Side-chain swaps in a nanobody designed against a VOC domain-containing protein

Target, a VOC domain-containing protein: MAKLNHIGIYVKNLEKSLAFYDEVFGFKVIHTFTSGEAKMSMIDIGGGVLELIQRPGSPAAPPDGNWCHMAIHDPQFDETLDKIEKMGFATRKITIPDGNRLCFFSDPDGHVIEIMEKGI

Starting nanobody, numbered sequentially along the chain: QVQLQESGGGLVQAGGSLRLSCAASGSVSGITGMGWYRQAPGKQREFVAISLRKAGIYAGSVKGRFTISRDNAKNTVYLQMNSLEPEDTAVYYCNVEQGVRDYWGQGTQVTVSA

Modelled complex:
Amino acid sequence: MAKLNHIGIYVKNLEKSLAFYDEVFGFKVIHTFTSGEAKMSMIDIGGGVLELIQRPGSPAAPPDGNWCHMAIHDPQFDETLDKIEKMGFATRKITIPDGNRLCFFSDPDGHVIEIMEKGI
Amino acid sequence: QVQLQESGGGLVQAGGSLRLSCAASGSVSGITGMGWYRQAPGKQREFVAISLRKAGIYAGSVKGRFTISRDNAKNTVYLQMNSLEPEDTAVYYCNVEQGVRDYWGQGTQVTVSA
Repeated sequence: MAKLNHIGIYVKNLEKSLAFYDEVFGFKVIHTFTSGEAKMSMIDIGGGVLELIQRPGSPAAPPDGNWCHMAIHDPQFDETLDKIEKMGFATRKITIPDGNRLCFFSDPDGHVIEIMEKGI
Repeated sequence: QVQLQESGGGLVQAGGSLRLSCAASGSVSGITGMGWYRQAPGKQREFVAISLRKAGIYAGSVKGRFTISRDNAKNTVYLQMNSLEPEDTAVYYCNVEQGVRDYWGQGTQVTVSA
């Protein structure tokens, strides 16, 4: 049966993005490989895989086209939020009616990330 | 347009230290990242460190030895390089990120002798 394997995002510099995701979330590299001029690393994001793709001309995320994002349930919500804010990232915080706290910020390439105190 | 002025390179013995500086001028509003890449002879340019807003992010090979800092009032980024090794020998390029645009310095040579 069909299952989600991974989600790929384009990055300008693979090493920089790996350092960012390790610093913020502690995400570990599973596998690094090349295909033509592209370099890719698969990172374990806790129940899924994010593929970081560096290729010539890798695009930044569109500035005004934030119609998608990655949402991570983070049981250490307060600690991660504190780290993001101390790192100086702009955040948009929301508490939804059931009391679940959310925070939106962007990775170095403009990909929107949401952290959630509670899962769905 | 952003103009970059780099300084601080040179020759040093292994185990020594150097401090690189890069000052940004011109249209500096909206700078989000200031940092450094390096290129050794015959190699591709590689990431060293970047100050993203207030956070320093480092390549694994320099973490613990290099410290990035910046003075936002002067739009200047600094790279303190300690415990230098011959493998750190390269041309170091300042990089400034402003939205989707990148600006690059002319490069400064760092040479670490055994």

Binding was never measured, and all structures and effects described here come from computational prediction.

Step 1. L52Y, in CDR2, was expected to enhance affinity. The starting nanobody had no reliable placement on the target, whereas the variant docked with Y52 against target M87 and F89. A broad aromatic ring suits such hydrophobic side chains and probably provided an anchor that leucine could not. The variant became the incumbent, the best design so far and the basis for subsequent swaps.

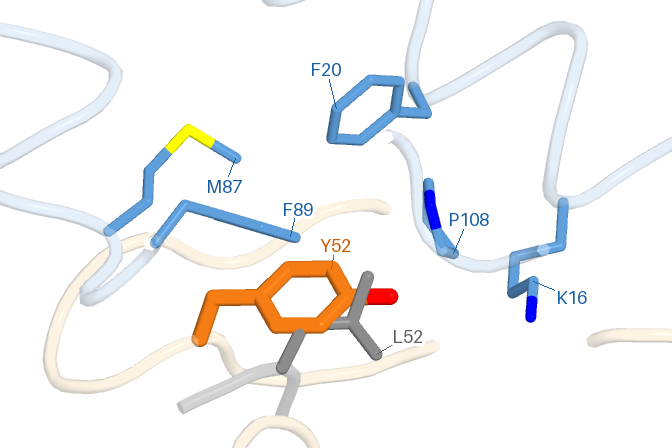
L52Y near target M87, F89 and P108, with the old side chain in gray, the new one in orange and target residues in blue. Dashes in these pictures mark polar contacts in a single prediction; a bond that most other predictions lack is treated as absent in the text.

Step 2. The combination I57V+E97Y+V100P was expected to be a much weaker binder and was dropped. In the incumbent, I57 lay against target A19 and F20, E97 formed a salt bridge with target K16, and V100 touched target A60 and D109 while hydrogen-bonding through its backbone to target K12. The variant could not be placed with confidence. A shorter hydrophobic side chain, a lost charge and a proline-constrained CDR3 could each have contributed.

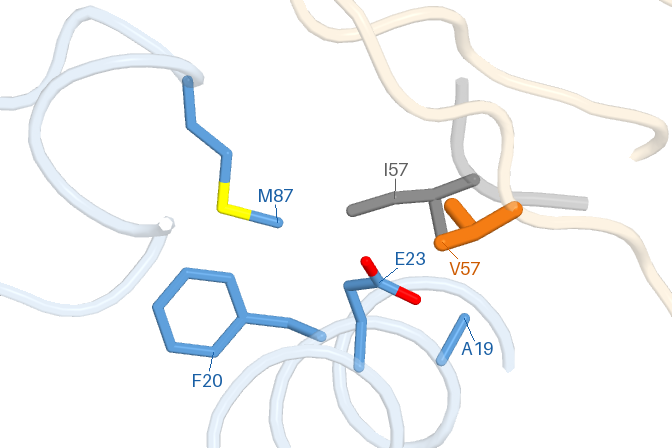
I57V beside target A19, F20, E23 and M87.

Step 3. With A55I, affinity was expected to rise. Alanine at this CDR2 position reached only target M87, while isoleucine kept that contact and extended to target E23. The larger branched side chain likely filled more of the space between these helical residues, since even glutamate offers a nonpolar stem. The swap joined the incumbent.

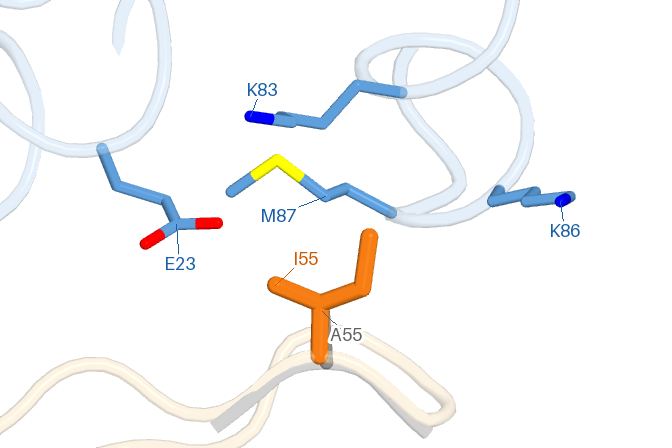
A55I among target E23, K83, K86 and M87.

Step 4. R101N, in CDR3, was expected to leave affinity essentially unchanged. Neither arginine nor asparagine touched the target consistently. The neighboring binder residue V100 lost its contacts with target A60 and D109 at no evident cost, which suggested that they contributed little. The incumbent was retained.

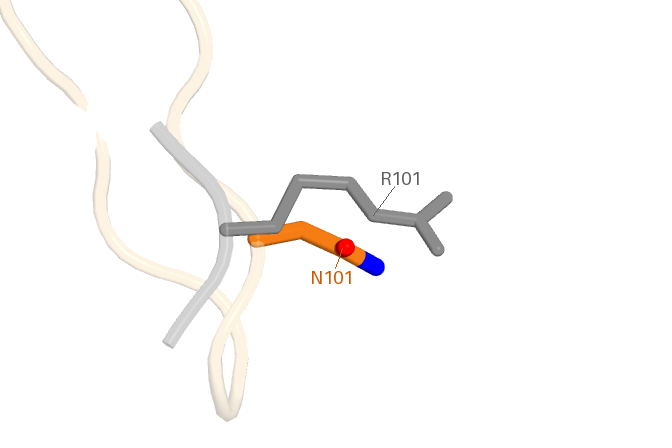
R101N, with no target residue near enough to be drawn.

Step 5. I50P was expected to reduce affinity sharply. The binder's I50, at the start of CDR2, had rested against target K16, and with proline no dependable complex was modelled. Proline lacks a backbone NH and fits poorly in a strand, so it may have distorted the base of the loop as well as removing a contact. The swap was rejected.

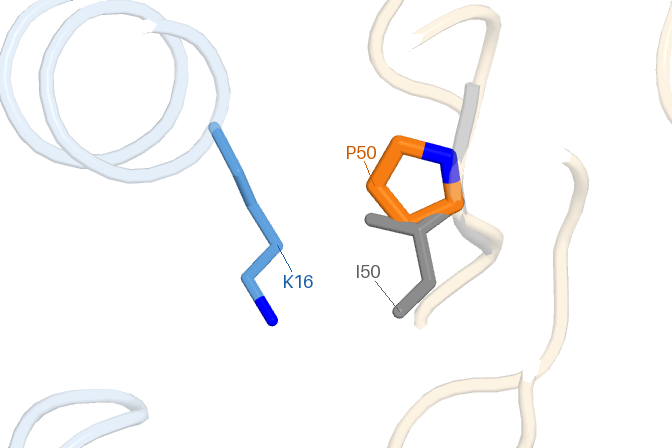
I50P next to target K16.

Step 6. A stronger binder was expected from R53G. The arginine had lain along target K86, M87 and G88. Glycine gave up that side-chain packing but formed a backbone-to-backbone hydrogen bond with target M87, and binder Y52 now reached target P108 as well. Removing a bulky positive residue beside a target lysine plausibly let CDR2 settle closer to the helix. The variant became the incumbent.

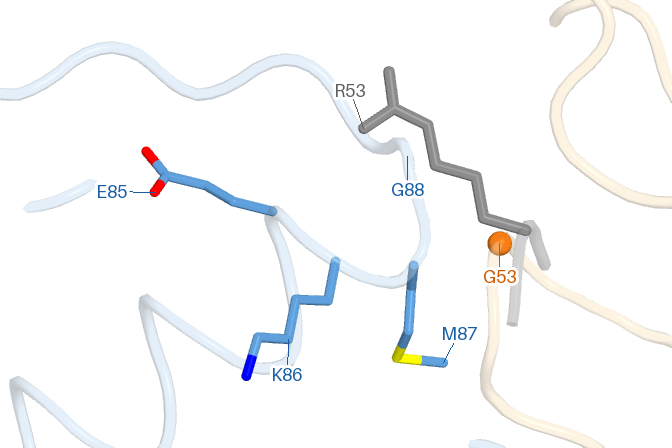
R53G alongside target E85, K86, M87 and G88.

Step 7. Together, Y52F+I55D+I57R were expected to reduce affinity greatly, and they were discarded. In the incumbent, Y52 contacted target M87, F89 and P108, I55 contacted target E23, K83 and M87, and I57 contacted target A19, F20 and E23. The variant had no convincing binding position. Two charges introduced over a largely hydrophobic patch were a likely cause, although the loss of the tyrosine hydroxyl could not be assessed separately.

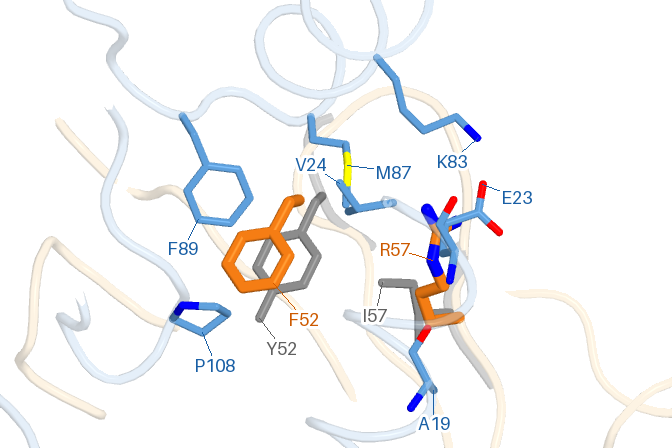
Y52F and I57R overlaid on the earlier design's pose, near target A19, E23, M87, F89 and P108.

Step 8. For D102E, in CDR3, no appreciable change in affinity was expected. The aspartate's salt bridge with target K12 gave way to simple contact between glutamate and the same lysine, and binder V100 lost its backbone hydrogen bond to that residue. Polar interactions with target K12 therefore appeared dispensable. The incumbent stayed as it was.

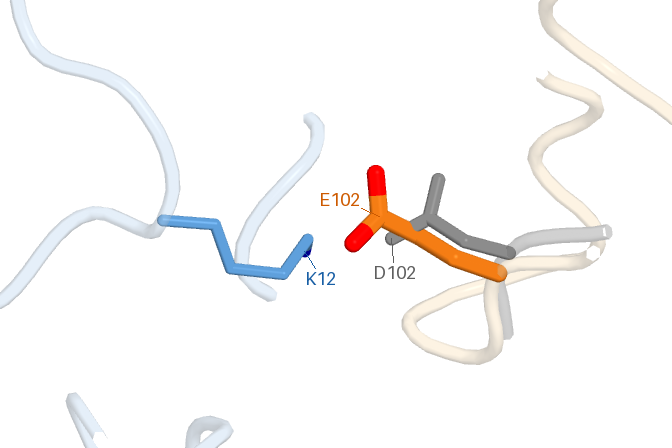
D102E next to target K12.

Step 9. K54E+I57L+D102E was expected to enhance affinity. The binder's K54 had only grazed target K86, whereas E54 lay against it and made a backbone-to-backbone hydrogen bond with it. L57 covered target A19, F20 and E23 as isoleucine had, E102 again traded the salt bridge with target K12 for simple contact, and binder I55 lost touch with target K83.

Because D102E alone had been neutral, the gain probably arose in CDR2. Relief of repulsion between two lysines was one explanation, but a better fit of leucine could not be excluded. All three swaps entered the incumbent.

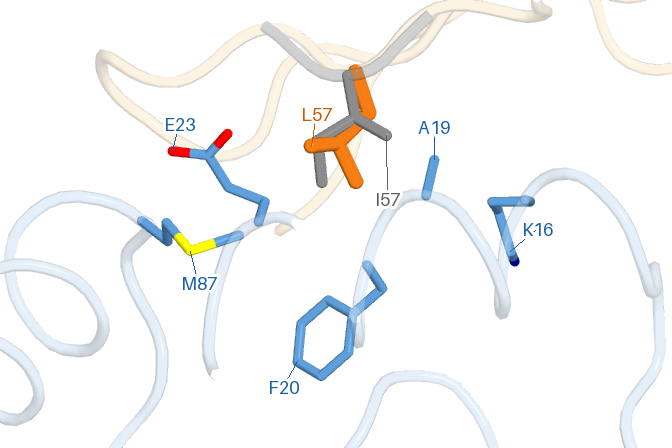
I57L among target K16, A19, F20, E23 and M87.

Step 10. Y52D was expected to be a far weaker binder. Tyrosine had covered target M87, F89 and P108, while aspartate only brushed target M87 and G88. The hydrogen bonds from binder G53 to target M87 and from binder G60 to target E15 disappeared, as did the contact of binder Y37 with target N13. Binder I55 and L57 found new contacts with target K86 and M87, respectively, but these evidently did not compensate. A short, charged side chain seemed ill suited to this hydrophobic site, and the incumbent was kept.

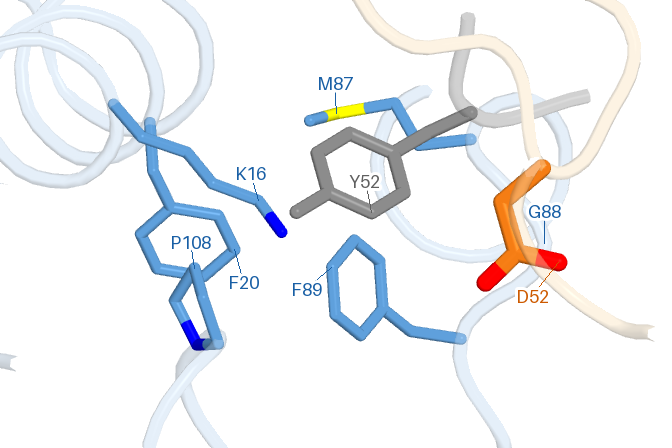
Y52D near target F20, M87, G88, F89 and P108.

Step 11. Affinity was expected to fall with T32S+L57I+V100W, which was not adopted. In CDR1, serine lost the threonine's faint contact with target M87 and G88. Isoleucine at 57 touched the same target residues as leucine, and tryptophan at 100 lay against target P63 where valine had met target D109. Binder I55 also gained contacts with target K83 and K86. These changes did not clearly account for the decline, and no single swap could be held responsible.

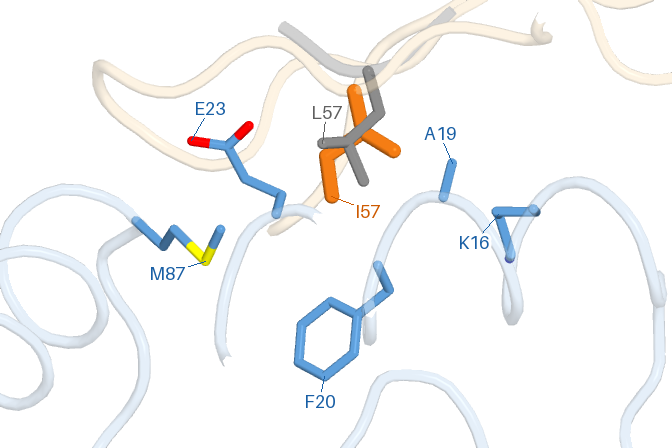
L57I among target K16, A19, F20, E23 and M87.

Step 12. Y58L was expected to bind about as well as the incumbent. The tyrosine made only marginal contact with target A19, and leucine made none that persisted. Although adjacent to binder L57, this position apparently lay outside the working interface. The swap was not carried forward.

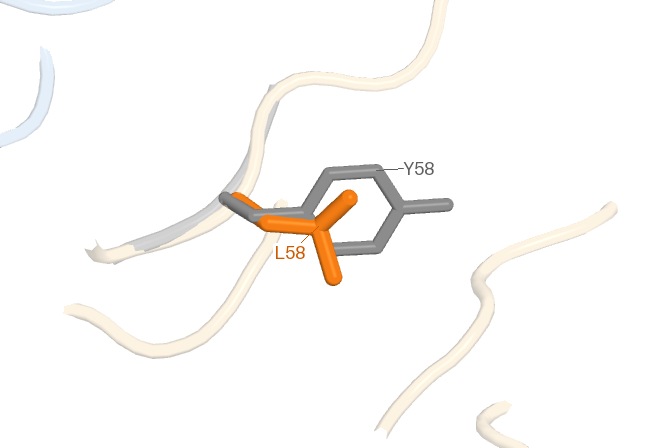
Y58L, with no target residue within drawing range.

Step 13. Y52L+G53W+L57Y was expected to reduce affinity severely, leaving the incumbent in place. The swaps altered the ring over target M87, F89 and P108, the glycine bonded to the backbone of target M87, and the leucine over target A19, F20 and E23. No trustworthy docking remained. Leucine at 52 had also accompanied uncertain placement in the starting nanobody, but the added bulk at 53 and 57 may have mattered as much.

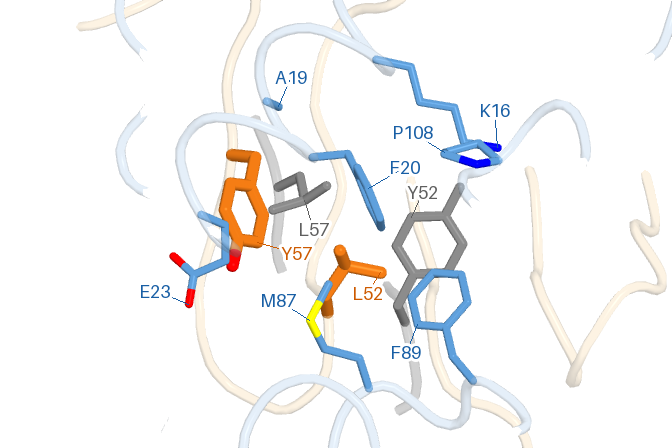
Y52L and L57Y near target A19, F20, E23, M87, F89 and P108.

Step 14. A weaker binder was expected from Y52W. Tryptophan preserved the contacts with target M87, F89 and P108 and added target K16 and F20, and binder Y37 gained a hydrogen bond to target K16. However, binder I50, L57 and V100 lost their contacts with target K16, F20 and D109, respectively. The larger ring appeared to gain surface by displacing its neighbors, so that the overall fit suffered. The incumbent kept its tyrosine.

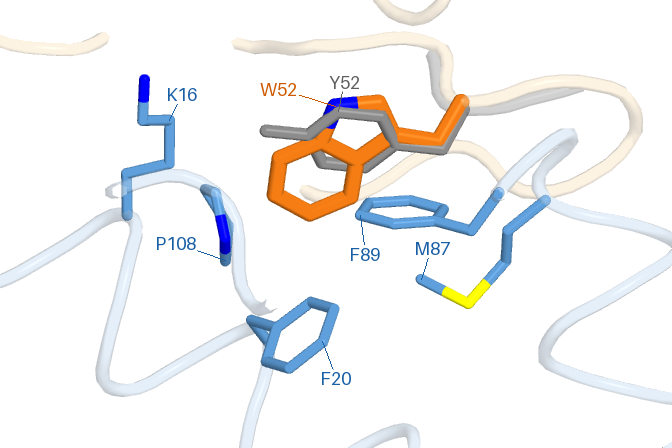
Y52W among target K16, F20, M87, F89 and P108.

Step 15. L57G was expected to cause a large drop in affinity. Leucine had spanned target A19, F20 and E23, whereas glycine scarcely reached target E15 and A19. The nanobody shifted, losing the backbone hydrogen bonds from its G53 and E54 and the contact between its Y37 and target N13. In the new position, binder T32 met target G88 and F89, and binder Y37 hydrogen-bonded to target K16. The leucine side chain thus seemed to hold CDR2 in register, and the swap was rejected.

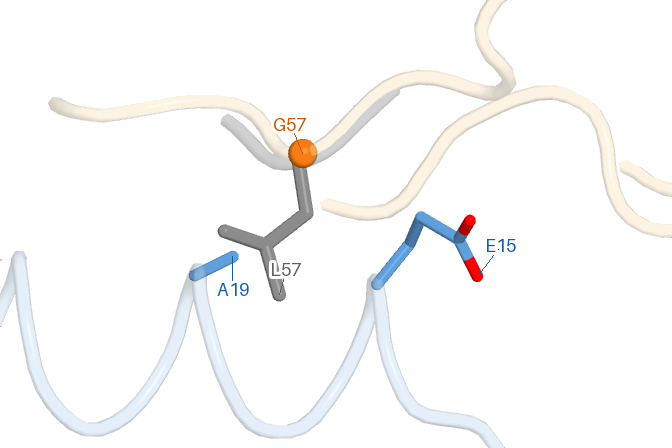
L57G near target E15 and A19, with the earlier binder overlaid on the variant's pose.

Step 16. With I55V, affinity was expected to stay about the same. Valine contacted target E23 and M87 just as isoleucine did. Given that alanine had fared less well in step 3, a branched hydrophobic side chain of either size seemed sufficient. The incumbent retained isoleucine.

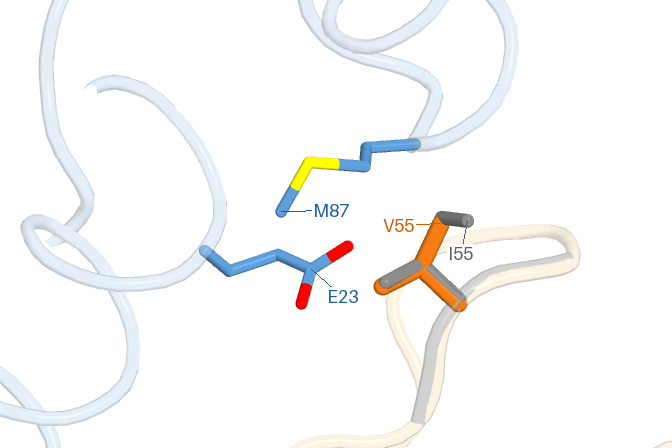
I55V beside target E23 and M87.

Step 17. G53M+E54D+E97D was expected to reduce affinity and was set aside. Methionine lay against target K86 and M87 but lacked glycine's backbone hydrogen bond. D54 lost the backbone bond to target K86 and hardly touched it, while D97 preserved the salt bridge with target K16. Elsewhere, binder Y52, G60 and V100 lost their interactions with target P108, E15 and D109, respectively. The pattern resembled step 6 in reverse and suggested that a side chain at 53 holds the loop away from the target, although the swaps were not separated.

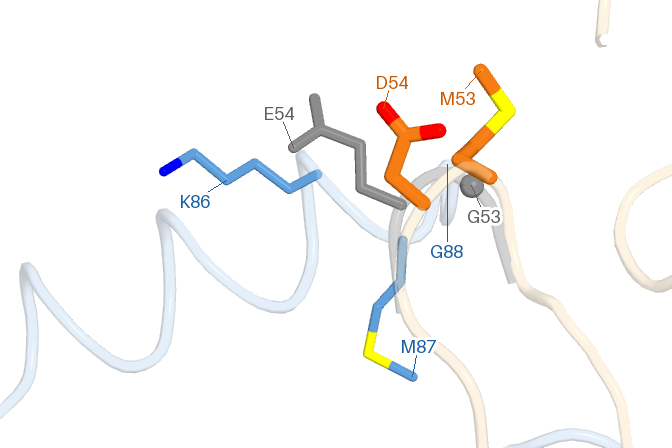
G53M and E54D alongside target K86, M87 and G88.

The best design overall was the incumbent from step 9, carrying L52Y+R53G+K54E+A55I+I57L+D102E. It had a confidently modelled interface and was expected to be a much stronger binder than the starting nanobody.

Final sequence: QVQLQESGGGLVQAGGSLRLSCAASGSVSGITGMGWYRQAPGKQREFVAISYGEIGLYAGSVKGRFTISRDNAKNTVYLQMNSLEPEDTAVYYCNVEQGVREYWGQGTQVTVSA

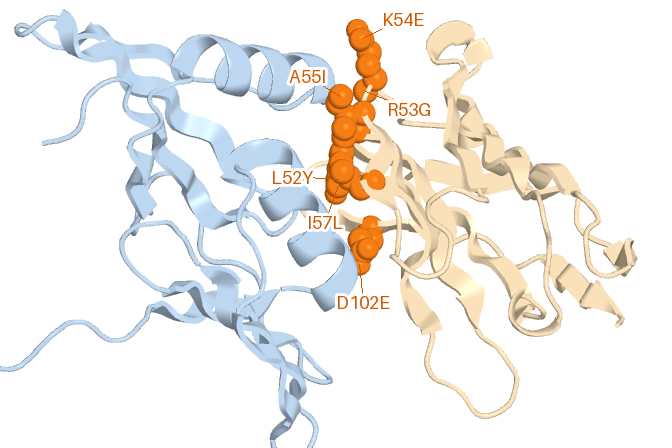
The final complex, with the target in pale blue, the binder in pale orange and side chains that differ from the start as orange spheres.

The predictions favored an interface carried by CDR2 on the target's hydrophobic patch of A19, F20, M87, F89 and P108. They called for tyrosine at binder position 52, isoleucine or valine at 55, and a medium aliphatic side chain at 57, which was leucine in the best design. Glycine at 53 and glutamate at 54, the latter introduced only in combination, accompanied backbone hydrogen bonds to target M87 and K86.

Around this core, binder I50 and the acidic E97 engaged target K16. The binder's framework residues Y37, F47 and G60, none of them varied, met target N13, E15 and K16. Binder positions 58, 101 and 102 tolerated the swaps tried. The predictions disfavored proline at 50, aspartate or tryptophan at 52, and removal of the side chain at 57. Bulk at 53 and charges at 55 and 57 also appeared best avoided, though that evidence came mostly from combined swaps.